Biochemist: The target is a DUF503 domain-containing protein from an Armatimonadota bacterium: MRPLPGRLLSRPVATVGVLELTFRLEGCRSLKAKRQVLRSLIDRLRHRYEVSVAELEHQDAWDLTTIGVAVISANATLVRRMLDDLVDYADGSTDAELIEVHTELFGAGD

The starting binder is a nanobody: QVQLVETGGGLVQPGGSLRLSCTASGFDLSIGFTTWYRQAPGKQRELVAVILSRGNRTNYTDSVRGRFTISRDNTKNMVYLQMNSLKPEDTAVYYCNVPGGGSWGQGTQVTVSS

This is the structural model for those sequences.
């Protein structure tokens, strides 16, 4: 975006949201089975929401995973709505038990 | 800044009921999900329930499913946790939280003992 002529140069303040979801995979008995579930979930999140997403913890466990999602938007209200949609979709896309939800917002000063 | 206040805790006998309330200043509970957590002495804080802001979809940890109900009243900017069929293992300090809510509130003590 080009600045308008005569405008003071200021930085727009973006809000970044981080969401960490921990799931317990009841009945999962191998890393191969876990990876199939996880790959499917991560791919769907990336495709539907165009977000950054990765497994953050428990890579060596077959019954547990923590996924992280990062989003950016113009303000904290929009980020919170995006996080709402992400939790809804992720939790609704799997039979795994959601056991932890952690969030951080950066740049939230509105 | 978001400030969360939890109320409604108390001492009850096994099988009893309590209703916890979560209210917020500086935050509209209708625009993001709300969570309830609990922490027993010597244990890690654990998720209890989630209510999403759109569609009012809810989720519960397995240990409370069928006994606890999370709900929201947007006209009062409040979220509730109705706790039925209480057991001694439900004894904990209960906290609510919201996305980017910062530090935890003081929580509300629930004690289930005969």
């Amino acid at each position: 975006m080009r600045p308008l002529p005569g405008r003071l140069l200021s930085r727009p303040v973006a809000t970044v949201g981080v969401l960490e979801l921990t799931f317990r995979l009841e009945g999962c008995r191998s890393l191969k089975a876990k990876r199939q579930v996880l790959r499917s979930l991560i791919d769907r999140l990336r495709h539907r929401y165009e977000v950054s997403v990765a497994e953050l913890e428990h890579q060596d466990a077959w019954d547990l995973t923590t996924i992280g999602v990062a989003v950016i938007s113009a303000n904290a209200t929009l980020v919170r709505r995006m996080l709402d949609d992400l939790v809804d979709y992720a939790d609704g896309s799997t039979d795994a038990e959601l056991i932890e939800v952690h969030t951080e917002l950066f740049g939230a000063g509105d | 800044q978001v400030q969360l206040v939890e109320t409604g805790g108390g001492l009850v006998q096994p099988g009893g009921s309590l209703r916890l309330s979560c209210t917020a200043s500086g935050f509209d509970l209708s625009i993001g999900f709300t969570t309830w957590y609990r922490q027993a002495p010597g244990k890690q804080r654990e998720l209890v329930a989630v209510i999403l802001s759109r569609g009012n979809r809810t989720n519960y940890t397995d240990s409370v499913r069928g006994r606890f109900t999370i709900s929201r009243d947007n006209t009062k900017n409040m979220v509730y946790l109705q706790m039925n069929s209480l057991k001694p293992e439900d004894t904990a300090v209960y906290y609510c939280n919201v996305p980017g809510g910062g530090s935890w509130g003081q929580g509300t003590q629930v004690t289930v003992s005969s």

How does it sit?

Structural biologist: It lies across a target helix and the neighboring strands. Every structure and binding verdict here comes from computation, not measurement. Numbering runs sequentially along each chain, with no antibody scheme.

In the nanobody's CDR1, F27 and I31 rest on the helix, while F33 reaches between helix and strand. CDR2 faces the target's acidic D84, D85, D88 and D91. Framework residues Y37, L47, T61 and D62 follow the target strand from E97 to V101, and CDR3 meets target R80 and T103. Each mutant is compared with the parent, the best design up to that point.

Biochemist: What does G32->H + F33->Y do in the binder's CDR1?

Structural biologist: It is strongly disfavored by the calculation. In the parent, G32 only grazes target R80 and D84, while F33 packs against target L83, V87, V101 and T103 and hydrogen-bonds to D84 through its backbone. The mutant has no reliable pose. Added bulk or polarity could be responsible, but the replacements can't be separated.

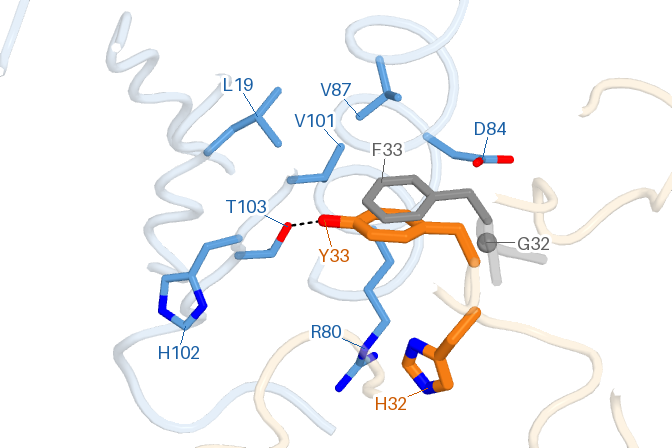
G32->H + F33->Y near target R80, D84, V87 and V101, with old side chains gray, new ones orange and target residues blue. The close-ups each come from a single predicted structure, whose polar contacts are dashed; the description keeps to bonds found in a majority of the models.

Biochemist: And F33->Q by itself?

Structural biologist: It scores far below the parent, with no convincing placement. Glutamine offers a polar amide to the largely nonpolar patch that held the ring, probably a poor exchange.

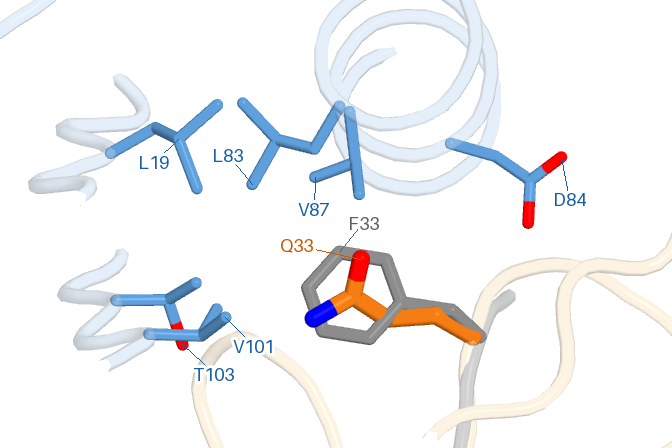
F33->Q laid onto the parent's pose, near target L83, V87, V101 and T103.

Biochemist: What about F33->N?

Structural biologist: The modelled interaction gets much weaker, and the pose is uncertain. Asparagine is polar and shorter still, so it presumably can't reproduce the ring's packing.

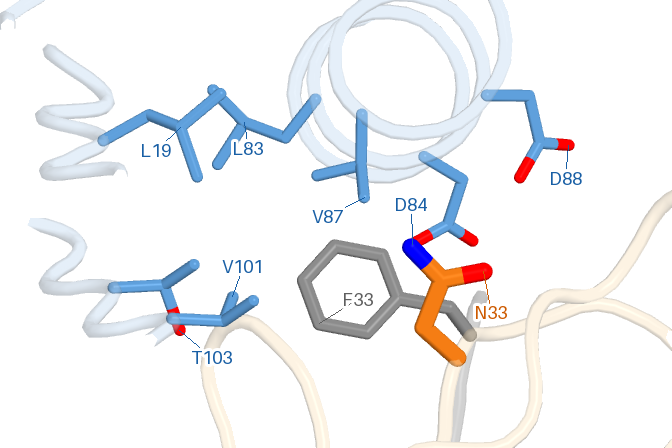
F33->N near target L83, V87, V101 and T103.

Biochemist: How does I31->L + P99->A, in CDR1 and CDR3, fare?

Structural biologist: Far below the parent. I31 rests on target T77, whereas leucine only brushes T77 and R80. Alanine keeps P99's backbone hydrogen bond to target R80 but loses its packing on R80 and T103. Binder F33 gains contact with target D84, yet packing thins at both changed sites, and either could matter.

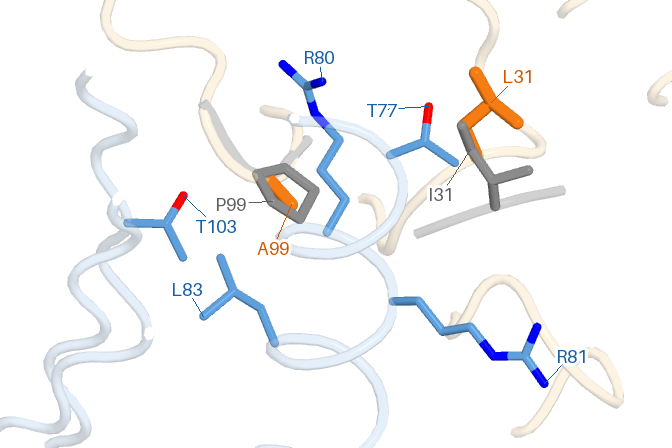
I31->L + P99->A near target T77, R80 and T103.

Biochemist: And I31->T?

Structural biologist: It scores level with the parent, so it isn't kept. Threonine gives up the T77 contact and just skims target R80 and R81. That suggests isoleucine's packing here contributes little.

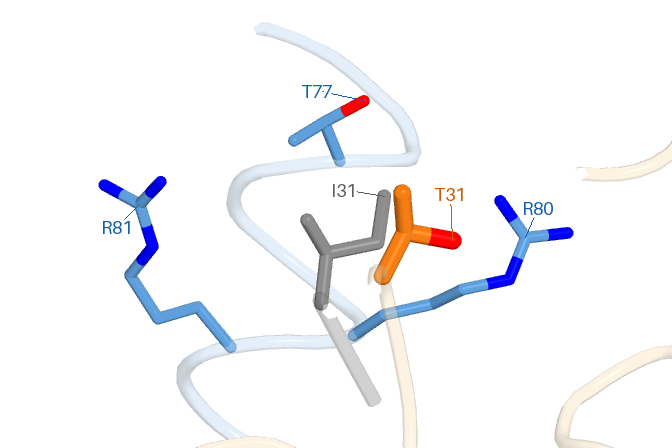
I31->T near target T77, R80 and R81.

Biochemist: What happens with G100->R in CDR3?

Structural biologist: The calculation heavily disfavors it and finds no dependable pose. G100 hydrogen-bonds through its backbone to target T103. So close an approach may leave no room for a long side chain.

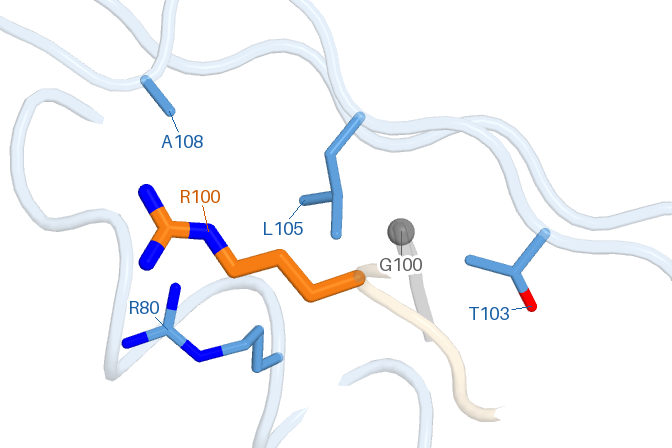
G100->R near target R80, T103 and L105.

Biochemist: And G100->L?

Structural biologist: It also scores far below the parent and can't be placed reliably. Since charged and nonpolar side chains fare alike, I infer that glycine's small size or backbone freedom supports the T103 bond.

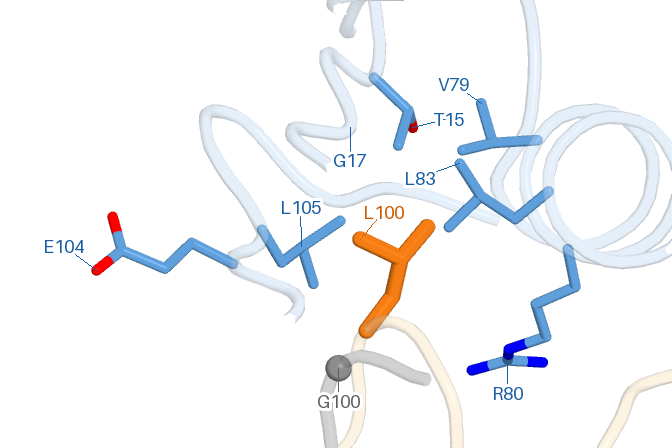
G100->L near target R80, L83 and L105.

Biochemist: What about R57->P in CDR2?

Structural biologist: The modelled interaction weakens greatly. R57 forms salt bridges with target D88 and D91, packs on D88 and hydrogen-bonds to its backbone. The mutant's pose is unresolved. Proline removes the charge and restricts the backbone, and either might hurt.

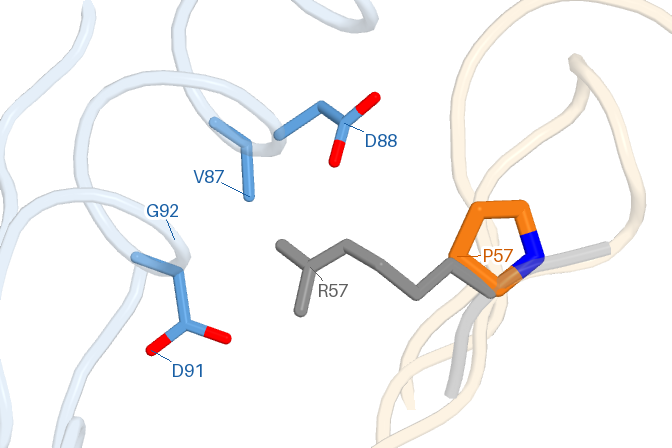
R57->P laid onto the parent's pose, near target D88 and D91.

Biochemist: And I31->K + R57->S?

Structural biologist: Strongly disfavored by the calculation, with no trustworthy pose. Serine can't replace arginine's salt bridges, while lysine swaps the T77 packing group for a positive charge near target R80 and R81. Both are plausible costs.

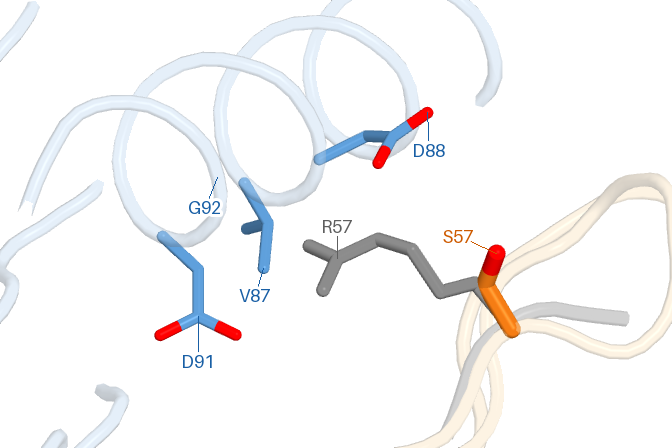
R57->S laid onto the parent's pose, near target D88 and D91.

Biochemist: How does P99->W fare?

Structural biologist: It falls far below the parent, and no clear pose emerges. Proline fits against target R80 and T103 while constraining CDR3. Tryptophan may be too bulky there, and it removes that constraint.

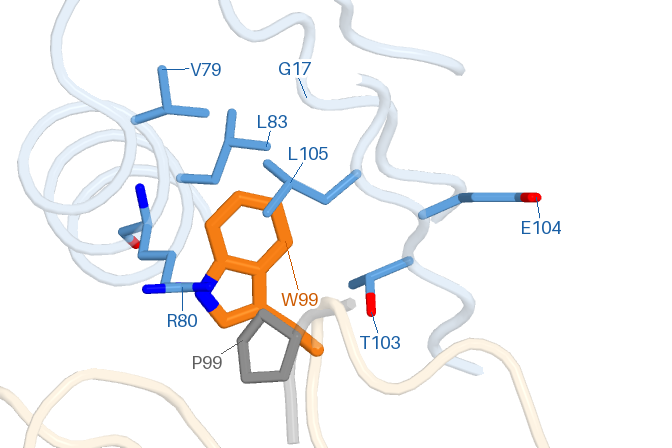
P99->W near target R80, L83 and T103.

Biochemist: What about R57->K + N59->R in CDR2?

Structural biologist: This is favored by the calculation and becomes the parent. K57 keeps the packing and salt bridge with target D88, but loses the bond to its backbone and the bridge to D91. R59 now packs on D91 and bridges to it, where asparagine made a hydrogen bond. Binder Y37 stops packing on target E100. Giving each aspartate its own positive partner may help, though neither replacement can take the credit alone.

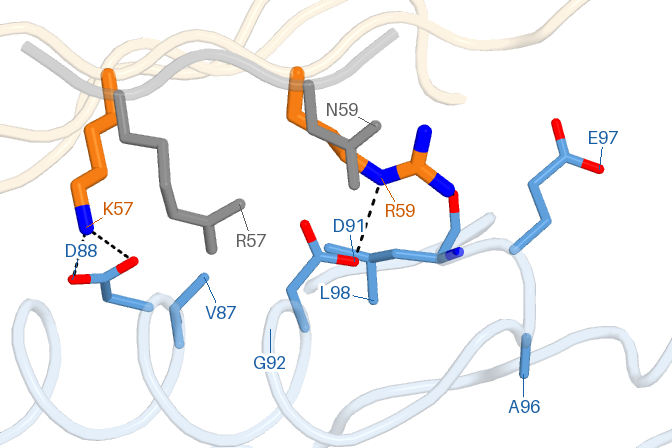
R57->K + N59->R near target D88, D91 and L98.

Biochemist: And R59->I on that parent?

Structural biologist: The modelled interaction gets stronger, so isoleucine is carried forward with K57. The salt bridge to target D91 disappears, but I59 still packs on D91 and adds target L98. Nonpolar contact with that strand leucine seems worth more than the charge pair, which has to compete with water.

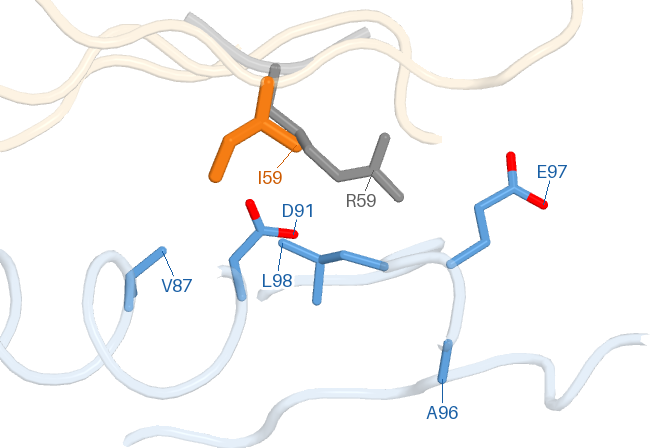
R59->I near target D91 and L98.

Biochemist: What does R54->S + I59->N do in CDR2?

Structural biologist: It scores below the parent. R54's salt bridge to target D85 gives way to a backbone hydrogen bond from S54 to D84. N59 hydrogen-bonds to target D91 but loses isoleucine's packing on D91 and L98. Binder T61 regains a hydrogen bond to target E97, but these polar contacts apparently don't cover the combined losses.

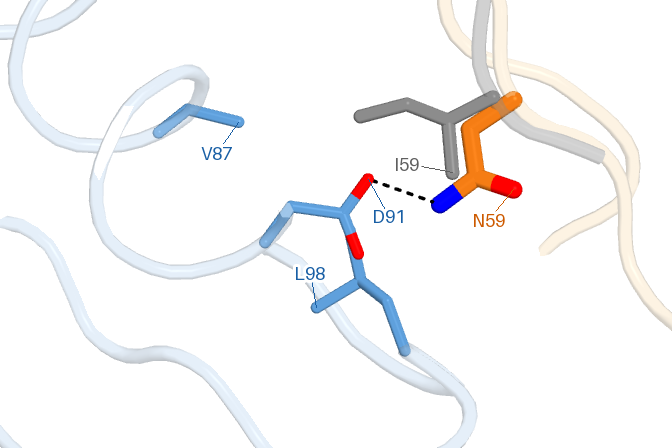
I59->N near target V87, D91 and L98.

Biochemist: And F27->P + I59->T, in CDR1 and CDR2?

Structural biologist: The modelled interaction gets much weaker. F27 lies against target R80, whereas proline makes no lasting contact, and the smaller threonine only grazes target L98. Binder L52, S53 and R54 gain contacts around target D88 and D91, but F33 loses L83, L47 loses L98 and L52 loses D84. Reduced packing is a likely cause, though I can't apportion it.

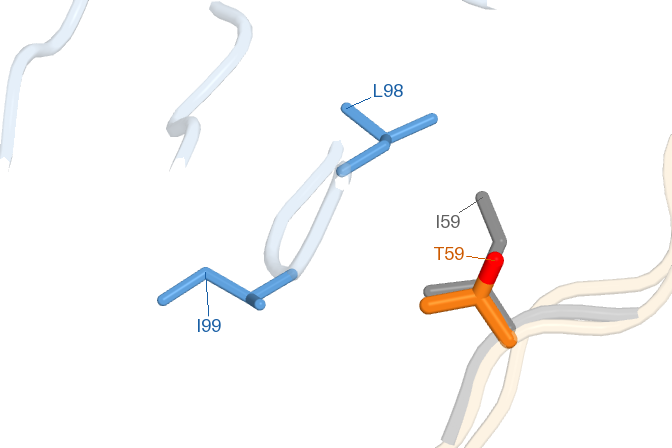
I59->T near target L98 and I99, with the parent laid onto the mutant's pose.

Biochemist: What about P99->A alone?

Structural biologist: The calculation disfavors it by a wide margin. The backbone bond to target R80 survives, but packing on R80 and T103 goes and the pose shifts. Binder Y37 finds target H102 and R54 finds D88, while F33 loses L83 and L47 loses L98 and I99. Proline's ring seems to help position the whole nanobody.

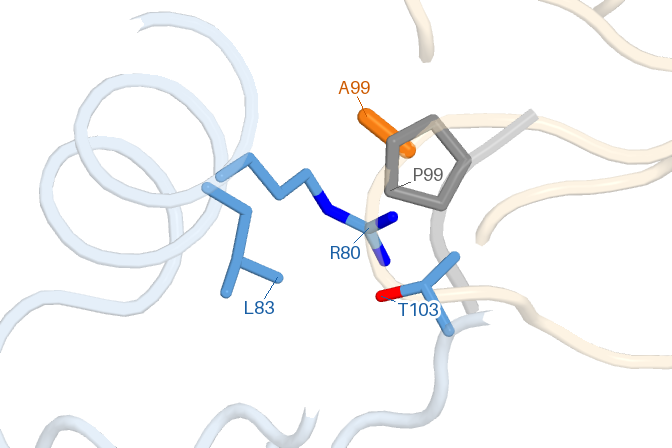
P99->A near target R80, L83 and T103.

Biochemist: And F33->L + V98->P, in CDR1 and CDR3?

Structural biologist: It scores far below the parent. Of F33's target partners, leucine retains only V101. Binder V98 skims target T103, and proline has no persistent contact. Binder I31 picks up target R80, but F27 and P99 both lose it. Leucine may underfill the patch, or the new proline may distort CDR3.

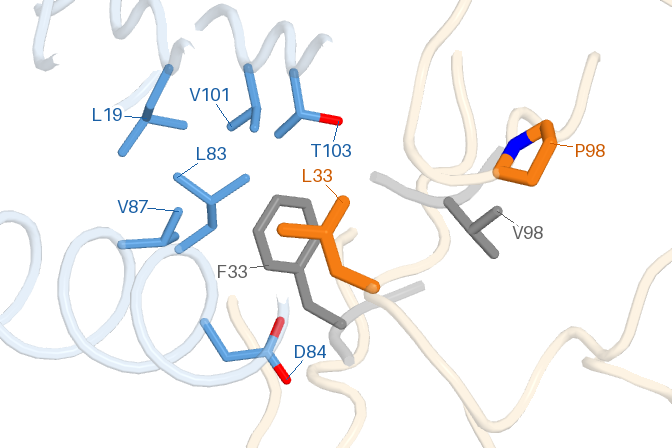
F33->L + V98->P near target L83, V87, V101 and T103.

Biochemist: How about L52->V + P99->L, in CDR2 and CDR3?

Structural biologist: Heavily disfavored by the calculation, with the pose left uncertain. L52 covers target D84, V87 and D88, which the shorter valine may struggle to reach. Leucine at 99 lacks proline's ring, which could be enough by itself, so valine's effect remains unknown.

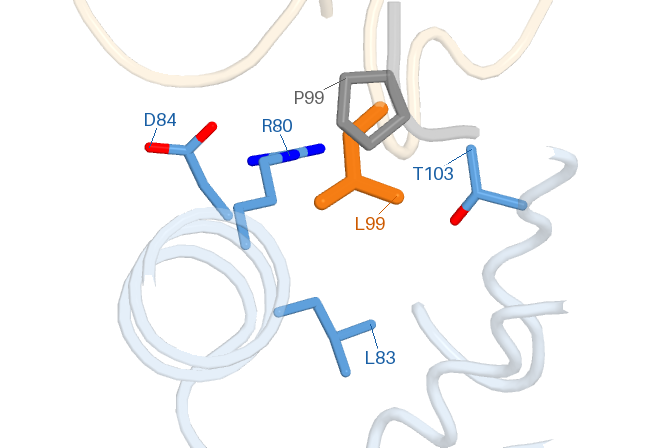
P99->L near target R80, L83, D84 and T103.

Biochemist: And F27->E + P99->H?

Structural biologist: The modelled interaction is far weaker. E27 loses the R80 packing and, despite its opposite charge, forms no lasting contact. H99 packs on target R80 and hydrogen-bonds to D84, but lacks proline's backbone bond and T103 contact. The pose shifts, bringing binder S53 to target D88, I59 to I99 and D62 to R24. As with P99->A, F33 loses L83 and L47 loses L98 and I99, although either replacement could contribute here.

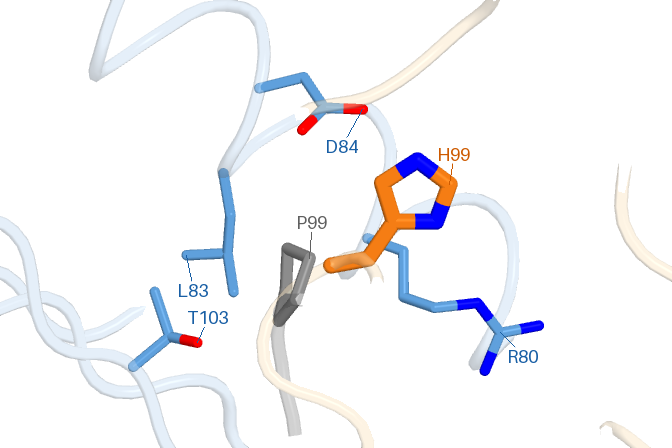
P99->H near target R80, L83, D84 and T103.

Biochemist: What does F33->S do?

Structural biologist: It scores far below the parent and has no credible pose. A small, polar serine would leave the patch around target L83, V87 and V101 largely uncovered, consistent with the glutamine and asparagine results.

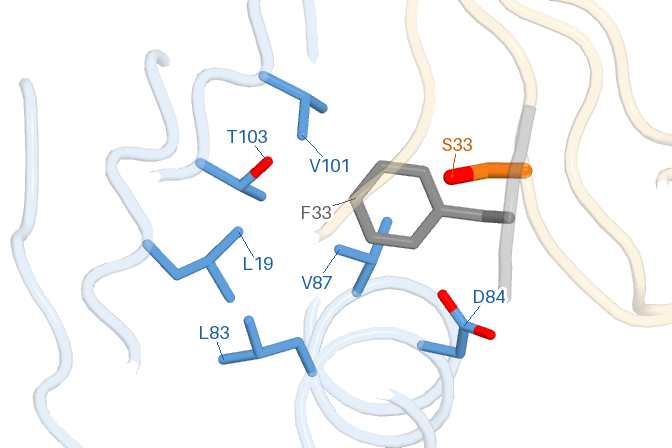
F33->S near target L83, V87, V101 and T103.

Biochemist: Which design comes out best overall?

Structural biologist: The one carrying R57->K + N59->I relative to the start. It scores above the starting nanobody, though its predicted interface is only moderately confident. Its sequence is: QVQLVETGGGLVQPGGSLRLSCTASGFDLSIGFTTWYRQAPGKQRELVAVILSRGNKTIYTDSVRGRFTISRDNTKNMVYLQMNSLKPEDTAVYYCNVPGGGSWGQGTQVTVSS

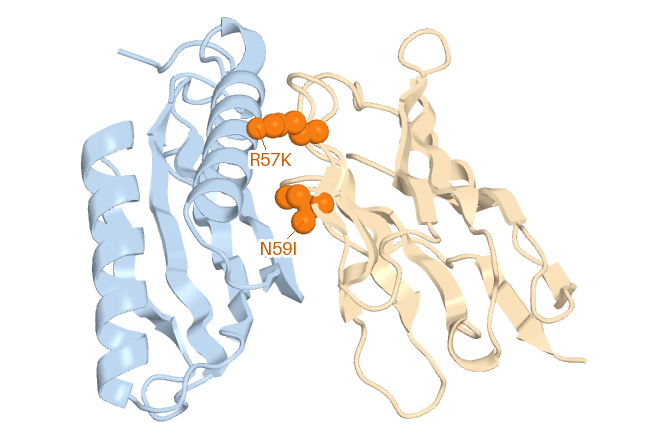
The final complex, with the target pale blue, the binder pale orange and the side chains that differ from the start as orange spheres.

Biochemist: So what does this target want from a binder?

Structural biologist: The predictions favor nonpolar packing between its helix and strand. That means phenylalanine at binder 33 against target L83, V87, V101 and T103, and isoleucine at 59 reaching target L98. In CDR3, they favor compact P99 and G100, whose backbones bond to target R80 and T103.

Along the acidic helix, the best design pairs binder K57 with target D88 and R54 with D85, while target D91 needs no salt bridge. Binder F27 on target R80, L52 on V87 and L47 on L98 and I99 add packing, though their individual worth, like R54's, isn't isolated. Binder 31 tolerates threonine.

The calculations argue against polar replacements at 33, bulky side chains at 100, giving up proline at 99 and putting proline at 57. They also warn against trading nonpolar packing for new polar contacts, since the mutants that shift this way score below their parent.